The target is a general stress protein from the Bacillaceae. Its binding site is made of loops and neighbouring helical segments, and mixes nonpolar, polar and basic side chains.

Target sequence: MKQIHSIEEFNSILEEKSPAFLLKHSTTCPVSQAAYEEYESFTSSNSSVPAYFLTVQDARPVSNHVAEEYHIKHESPQAILFLNKDVVWHASHWKITEDSLAKAVSENS

Starting minibinder, 86 residues: NSRMRLYMAILVYVVERYNFDPELVDSFRYLKEFYEKVVSPDSEASEEDVRQVEVQNKRMVTYMLKQLEGVGDERVKLFRRIIFSQ

In silico complex, binder last:
């Protein structure tokens, strides 16, 4: 999985990739660290959907942009699945697991 | 059930008295709001939601108390003994 830092990188992903995952991660939060480990584990075993993440501490403008453009309340951690430049699934906090990520792909592909 | 109340009481005590990173404080506020819904008399929370509150309260209390190592507050010292001795 690859870290993004800018709105330009986010927009490029949506132009070039469908479907794609984005994780909003907070490096100072143990709940977010647990979700990050689930996300990393899933994406290392399943490369069928390109996976990206941002850290809120590094890329708050990107995090805000996603919330505003797609009308999704900001949460951290938050995993989002995009398909054809639209959000088709999202989950937050302890609901981000290998199983929920796998189901999101299965149900939206 | 009594453990998640203990952990939340510790969290409230330390957040009111010490400075933590703003994102960690925001995460605590989310957890506290969820905890309050789960313990509400008219809660519709599932058994899994209750279990997750306890797990997440424990993770957060452990994390915050680790950052308070060496603090002279006697209640913090007691909380650290309770959490790290078990």
């Amino acid at each position: 999985m690859k870290q993004i830092h800018s709105i330009e990188e986010f927009n490029s992903i949506l132009e070039e990739k469908s479907p794609a995952f984005l994780l909003k991660h907070s490096t100072t939060c143990p709940v977010s660290q647990a979700a990050y480990e689930e996300y990393e584990s899933f994406t290392s075993s399943n490369s069928s959907v390109p996976a990206y993440f941002l850290t809120v501490q590094d890329a708050r403008p990107v995090s805000n942009h996603v919330a505003e453009e797609y009308h999704i309340k900001h949460e951290s951690p938050q995993a989002i699945l995009f398909l054809n430049k639209d959000v088709v699934w999202h989950a937050s906090h302890w609901k981000i697991t290998e199983d929920s990520l796998a189901k999101a792909v299965s149900e939206n592909s | 059930n009594s453990r998640m109340r203990l952990y939340m009481a510790i969290l409230v005590y330390v957040v009111e008295r010490y400075n933590f990173d703003p994102e960690l404080v925001d995460s605590f506020r989310y957890l506290k709001e969820f905890y309050e819904k789960v313990v509400s008399p008219d809660s519709e929370a599932s058994e899994e939601d209750v279990r997750q509150v306890e797990v997440q309260n424990k993770r957060m209390v452990t994390y915050m108390l680790k950052q308070l190592e060496g603090v002279g507050d006697e209640r913090v010292k007691l909380f650290r003994r309770i959490i790290f001795s078990q």

Initially, the binder's second and third helices meet target P30, V56, R60, H93 and W94, while a loop reaches target T28. All structures and binding outcomes here are computed rather than measured. Each design mutates the template, meaning the best binder so far.

## Design 1

In E23→D/Y30→F/Q52→S/R59→P, the original glutamate touches target V56 and forms a salt bridge with R60. Binder Y30 meets target H93 and W94, Q52 meets target W94, and R59 target P30. Probably, these mutations leave the binder holding the target less tightly. No reliable pose emerges; proline may disrupt helix 3, but its effect is not isolated.

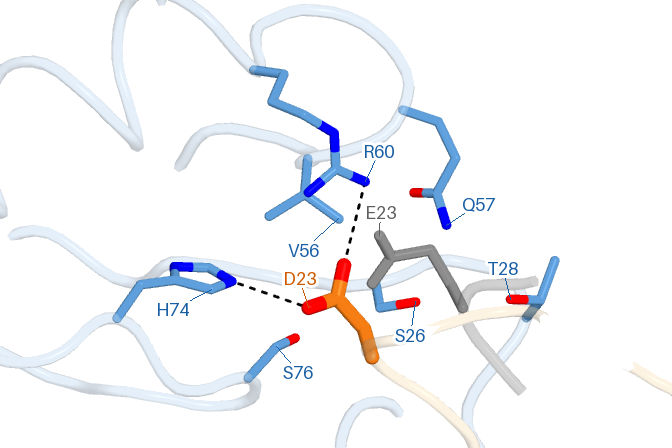
E23→D near target V56 and R60, with the old side chain gray, the new orange and target residues blue. Each close-up shows one of several predicted models, with close polar atoms joined by dashes; only those that persist from model to model count as bonds in the text.

## Design 2

S27→T/E33→R changes two helix 2 residues: a serine grazing target C29 and V31, and a glutamate without steady contacts. Predicted binding improves, and this becomes the template. T27 packs against both residues and hydrogen-bonds to the target's S76 backbone, while binder E23 gains a hydrogen bond to target S76 and binder M60 reaches target P30. Threonine's extra methyl plausibly fills a gap. R33 lies near the like-charged target K73, and its contribution is unclear.

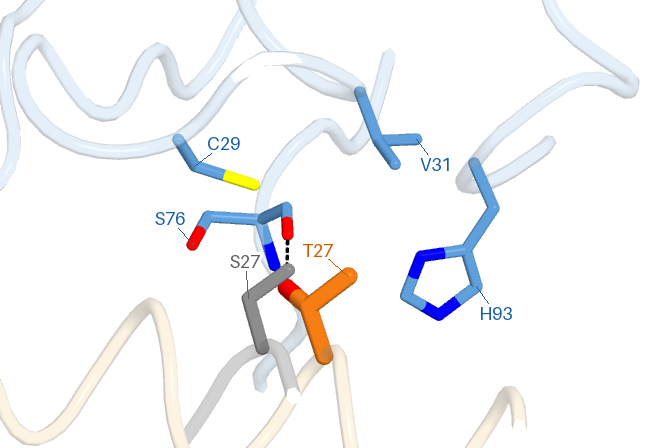
S27→T beside target C29, V31 and S76.

## Design 3

E23→K replaces the glutamate that pairs with target R60, touches V56 and hydrogen-bonds to H74 and S76. Computed affinity moves sharply downward. The binder cannot be placed confidently, likely because lysine turns the salt bridge into a repulsion.

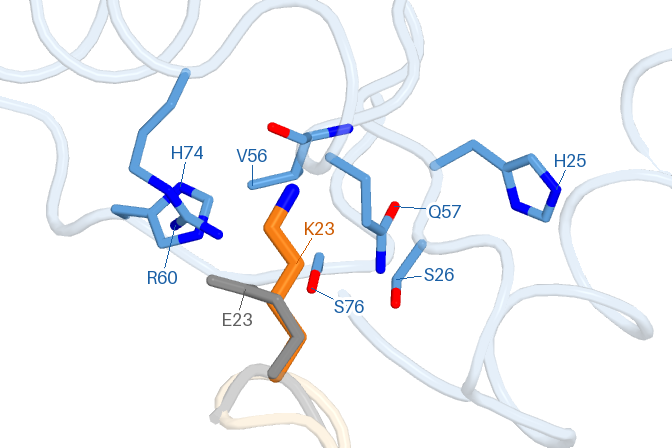
E23→K overlaid on the template's pose, near target R60, H74 and S76.

## Design 4

L31→R alters a helix 2 leucine resting against target W94. The change seems to hurt predicted binding greatly. The pose is uncertain, but a charged side chain is probably a poor substitute for this hydrophobic contact.

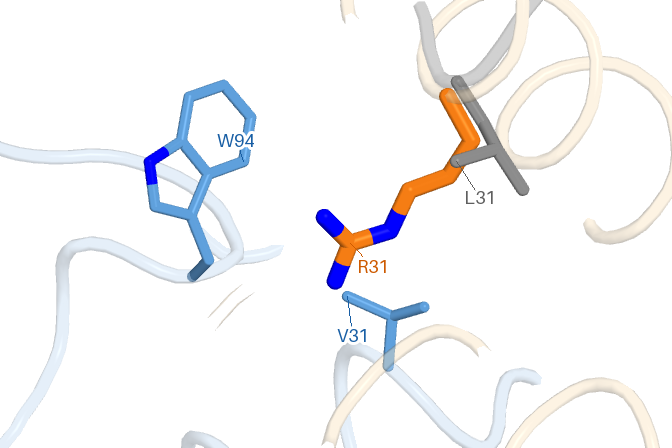
L31→R beside target V31 and W94.

## Design 5

F34→E/Q56→N changes residues on helices 2 and 3 that both touch target W94. The pair greatly weakens the modelled interaction. No dependable pose remains; altering two of the tryptophan's neighbours at once may leave it poorly supported.

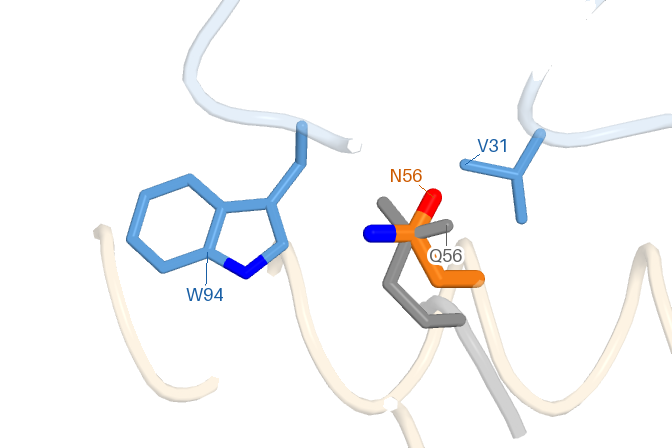
Q56→N beside target V31 and W94.

## Design 6

In A9→Y/V12→L/T27→S/V71→A, only T27 has steady contacts, with target C29, V31 and S76; the others lie in helix 1 or a loop. The prediction is worse binding. The binder's placement is unresolved. Losing threonine's methyl would fit design 2, although the other mutations could disturb the fold.

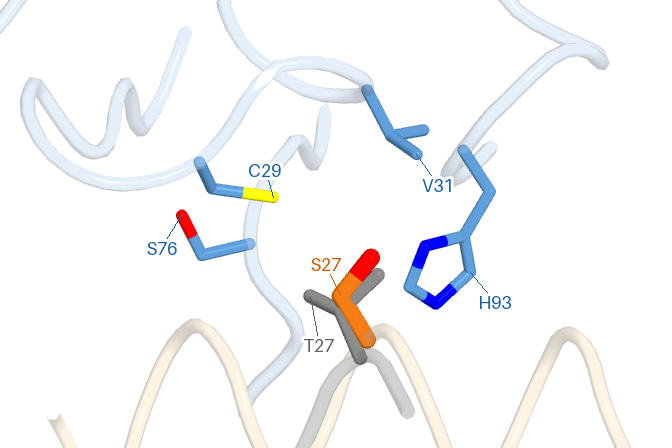
T27→S beside target C29, V31 and S76.

## Design 7

R59→E reverses the charge of a helix 3 residue lying against target P30. The binder is expected to hold the target far less tightly. No trustworthy pose shows why, though glutamate may cover the proline less well than arginine's long aliphatic stem.

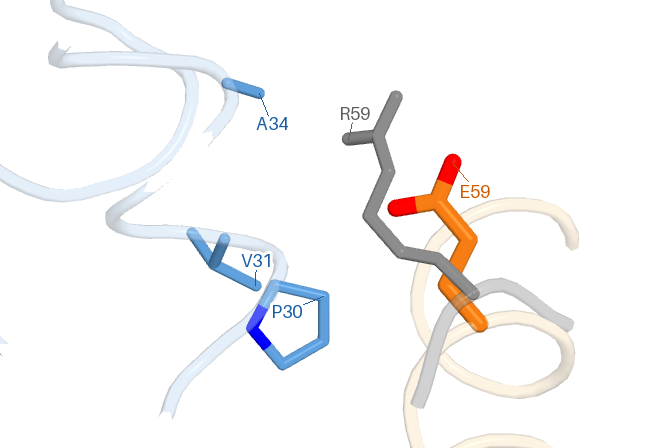
R59→E near target P30, V31 and A34.

## Design 8

D21→S/E23→M/T27→M/R33→E alters the loop aspartate that hydrogen-bonds to target T28, along with the residues facing target R60, C29 and K73, respectively. Predicted binding deteriorates severely. The complex is poorly defined, plausibly because a salt bridge and several hydrogen bonds are given up together.

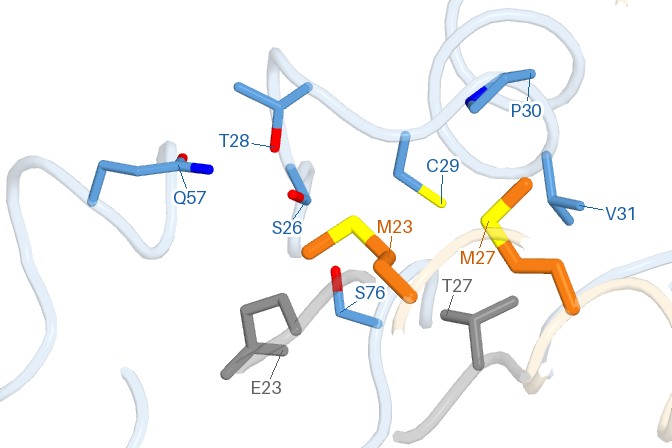
T27→M and E23→M near target S26, C29, V31 and S76.

## Design 9

F34→E, now alone, replaces the phenylalanine against target W94. Computed affinity moves upward, and the mutation joins the template. E34 still packs against the tryptophan, so the contacts do not explain the gain. The comparison suggests that design 5 suffers from Q56→N, at least in that combination.

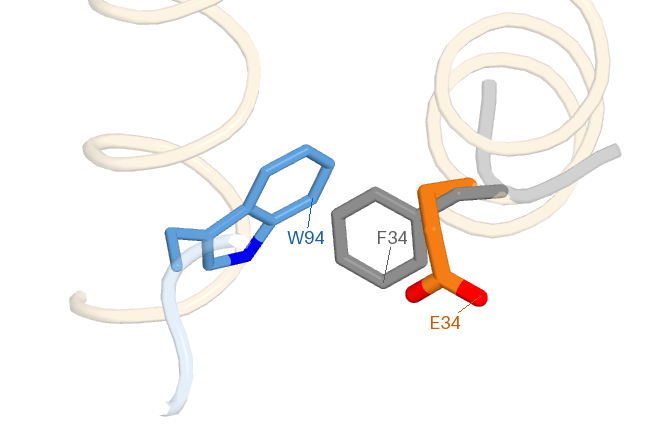
F34→E beside target W94.

## Design 10

E23→D/Y63→F shortens the partner of target R60 and changes a helix 3 tyrosine that touches target T28 and P30 and hydrogen-bonds to the T28 backbone. The change seems to hurt modelled binding. D23 keeps the salt bridge but loses target V56, H74 and S76, while F63 keeps its packing without the hydrogen bond. Either loss could be responsible.

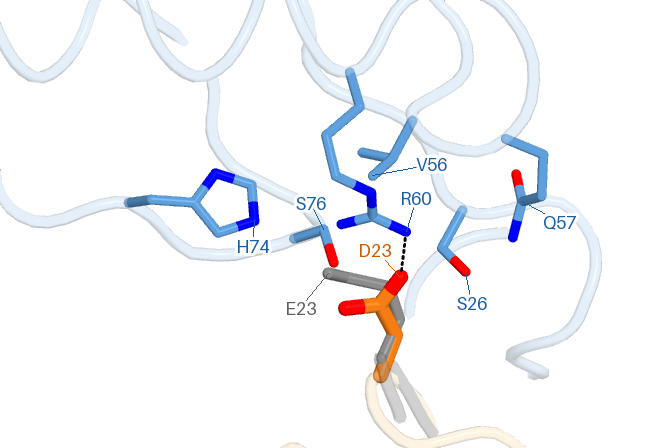
E23→D near target V56, R60, H74 and S76.

## Design 11

T27→R/Y30→R replaces the threonine against target C29 and V31 and the tyrosine against target H93 and W94. The predicted interaction weakens greatly. No convincing pose is found; arginine is probably too long for the threonine's niche and a poor replacement for the aromatic ring.

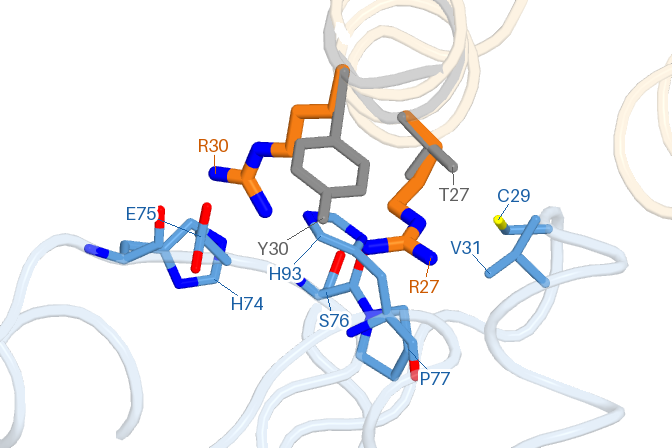
T27→R/Y30→R overlaid on the template's pose, near target C29, V31 and H93.

## Design 12

Q56→D/Y63→T changes helix 3 where it meets target W94, and target T28 and P30, respectively. The computed verdict is far worse binding. With the pose uncertain, one possibility is that a carboxylate is costly to bury beside the tryptophan; another is that branched threonine suits the helix poorly.

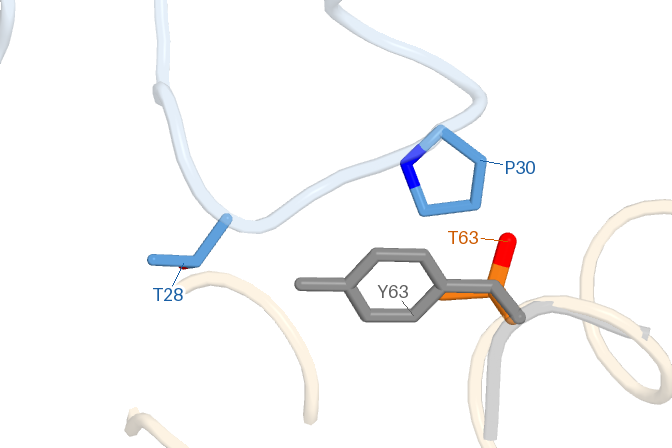
Y63→T overlaid on the template's pose, beside target T28 and P30.

## Design 13

R17→N/D26→G/Q56→N/Y63→S changes those same neighbours of target W94, T28 and P30, plus residues in helices 1 and 2 without steady contacts. The binder is predicted to hold the target far more tightly, and all four mutations enter the template. N56 touches target V31 as well as W94, while S63 keeps only target P30. Binder M60 also reaches target V31, and binder E23 now packs against target H74. Smaller side chains may let helix 3 settle closer, which could explain why N56 fares differently than in design 5, but no single mutation can be credited.

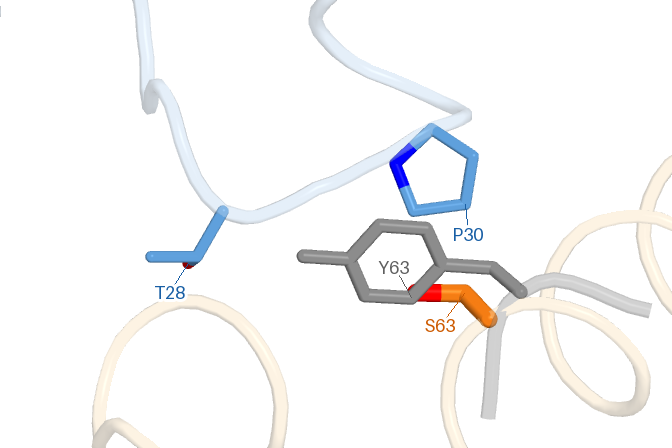
Y63→S beside target T28 and P30.

## Design 14

I10→T/E23→D/N56→Q/S63→W changes a helix 1 residue without steady contacts, the partner of target R60, and the helix 3 residues on target V31, W94 and P30. Modelled binding deteriorates sharply. D23 keeps its polar bonds and touches target S76, but loses packing on target S26, V56 and H74. Binder Q56 and M60 lose target V31, and W63 reaches target T28 while binder D21 stops packing there. The bulkier residues may push helix 3 outward.

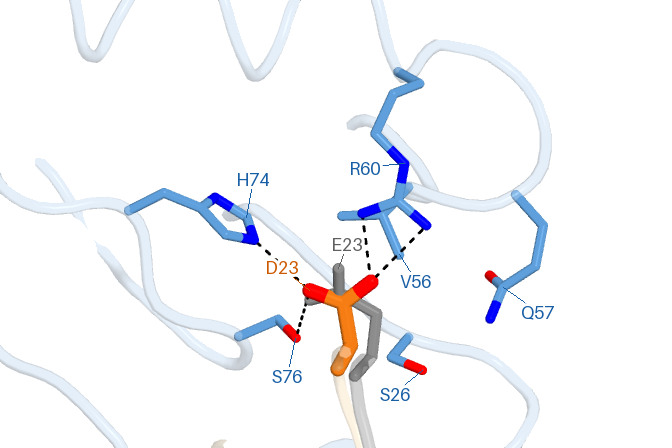
E23→D near target S26, V56, R60 and H74.

## Design 15

L24→Y replaces a helix 2 leucine touching target C29. Predicted affinity moves steeply downward. The binder finds no reliable placement, suggesting too little room for the aromatic ring.

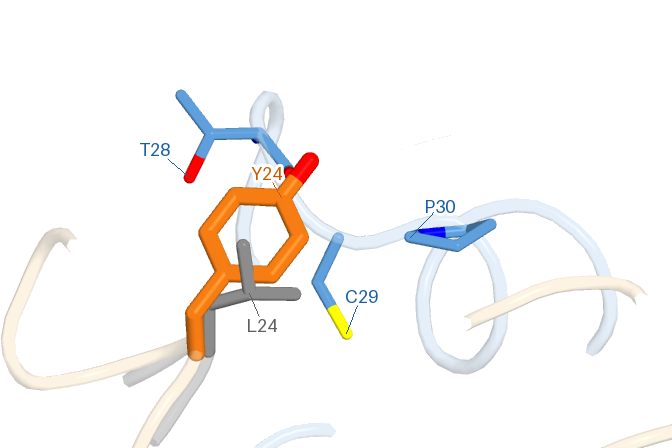
L24→Y beside target T28, C29 and P30.

## Design 16

E23→D/N56→Q shortens the partner of target R60 and lengthens the residue on target V31 and W94. The change seems to hurt computed binding badly. D23 retains its salt bridge, hydrogen bonds and contact with target V56, but no longer packs on target S26 or H74. Q56 loses target V31, and binder D21 loses its packing on target T28. Both functional groups are conserved, so side-chain length probably matters at one or both positions.

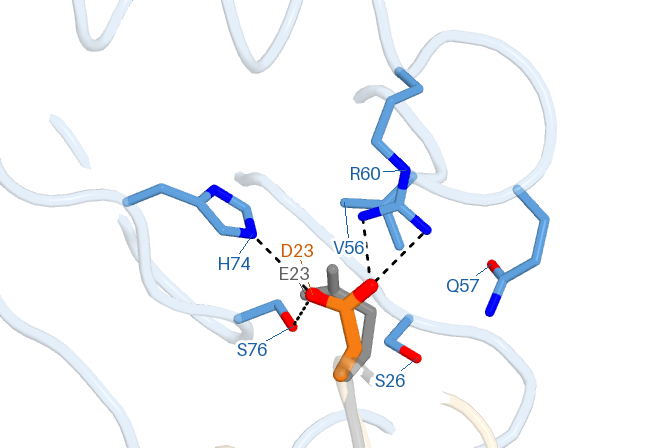
E23→D near target S26, R60, H74 and S76.

## Design 17

E23→R/L24→A/N56→L/R59→M replaces the partner of target R60 and residues covering target C29, V31, W94 and P30. The set greatly weakens the predicted interaction. No pose is dependable; repulsion from target R60 would fit design 3, and lost packing may add to it.

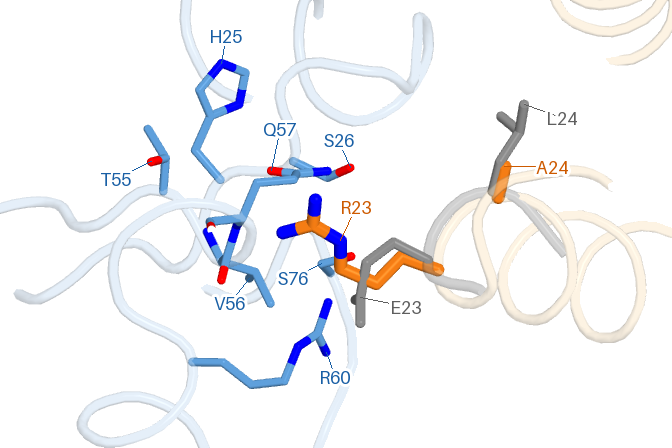
E23→R and L24→A overlaid on the template's pose, near target S26, V56 and R60.

## What the predictions favor

The best binder is design 13, predicted to bind far better than the start. It carries R17→N/D26→G/S27→T/E33→R/F34→E/Q56→N/Y63→S.

Final sequence: NSRMRLYMAILVYVVENYNFDPELVGTFRYLKREYEKVVSPDSEASEEDVRQVEVNNKRMVTSMLKQLEGVGDERVKLFRRIIFSQ

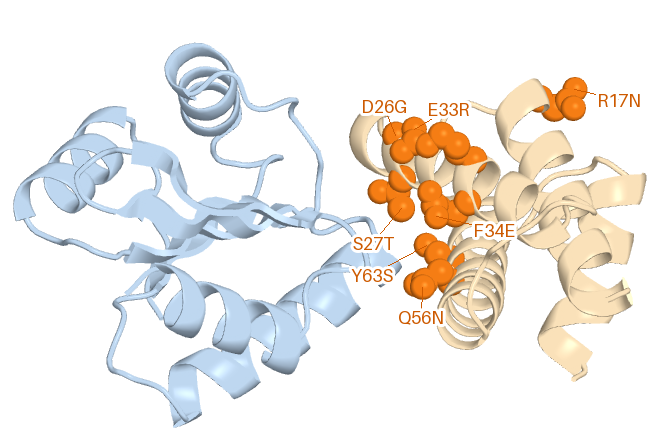
The final complex, with the target pale blue, the binder pale orange and side chains that differ from the start as orange spheres.

The predictions favor glutamate at binder position 23, with the charge to pair with target R60 and the reach to engage target S26, V56, H74 and S76. Every design with aspartate there fares worse, although always alongside other mutations.

Along target T28 to V31, they favor a close fit from the binder: hydrogen-bonding D21, aliphatic L24, small branched T27, and the long side chains of R59 and M60. Compact, polar N56 and S63 do well together, in the company of N17 and G26. Around target W94, they favor aromatic Y30 and hydrophobic L31, bordered by polar E34, Q52 and N56, while binder D49 forms a salt bridge with target K95.

Single mutations argue against positive charge at binder positions 23 and 31, negative charge at 59, and a large ring at 24. Combined mutations argue, less directly, against long side chains at 27, and against glutamine or aspartate at 56 in the combinations where they are introduced.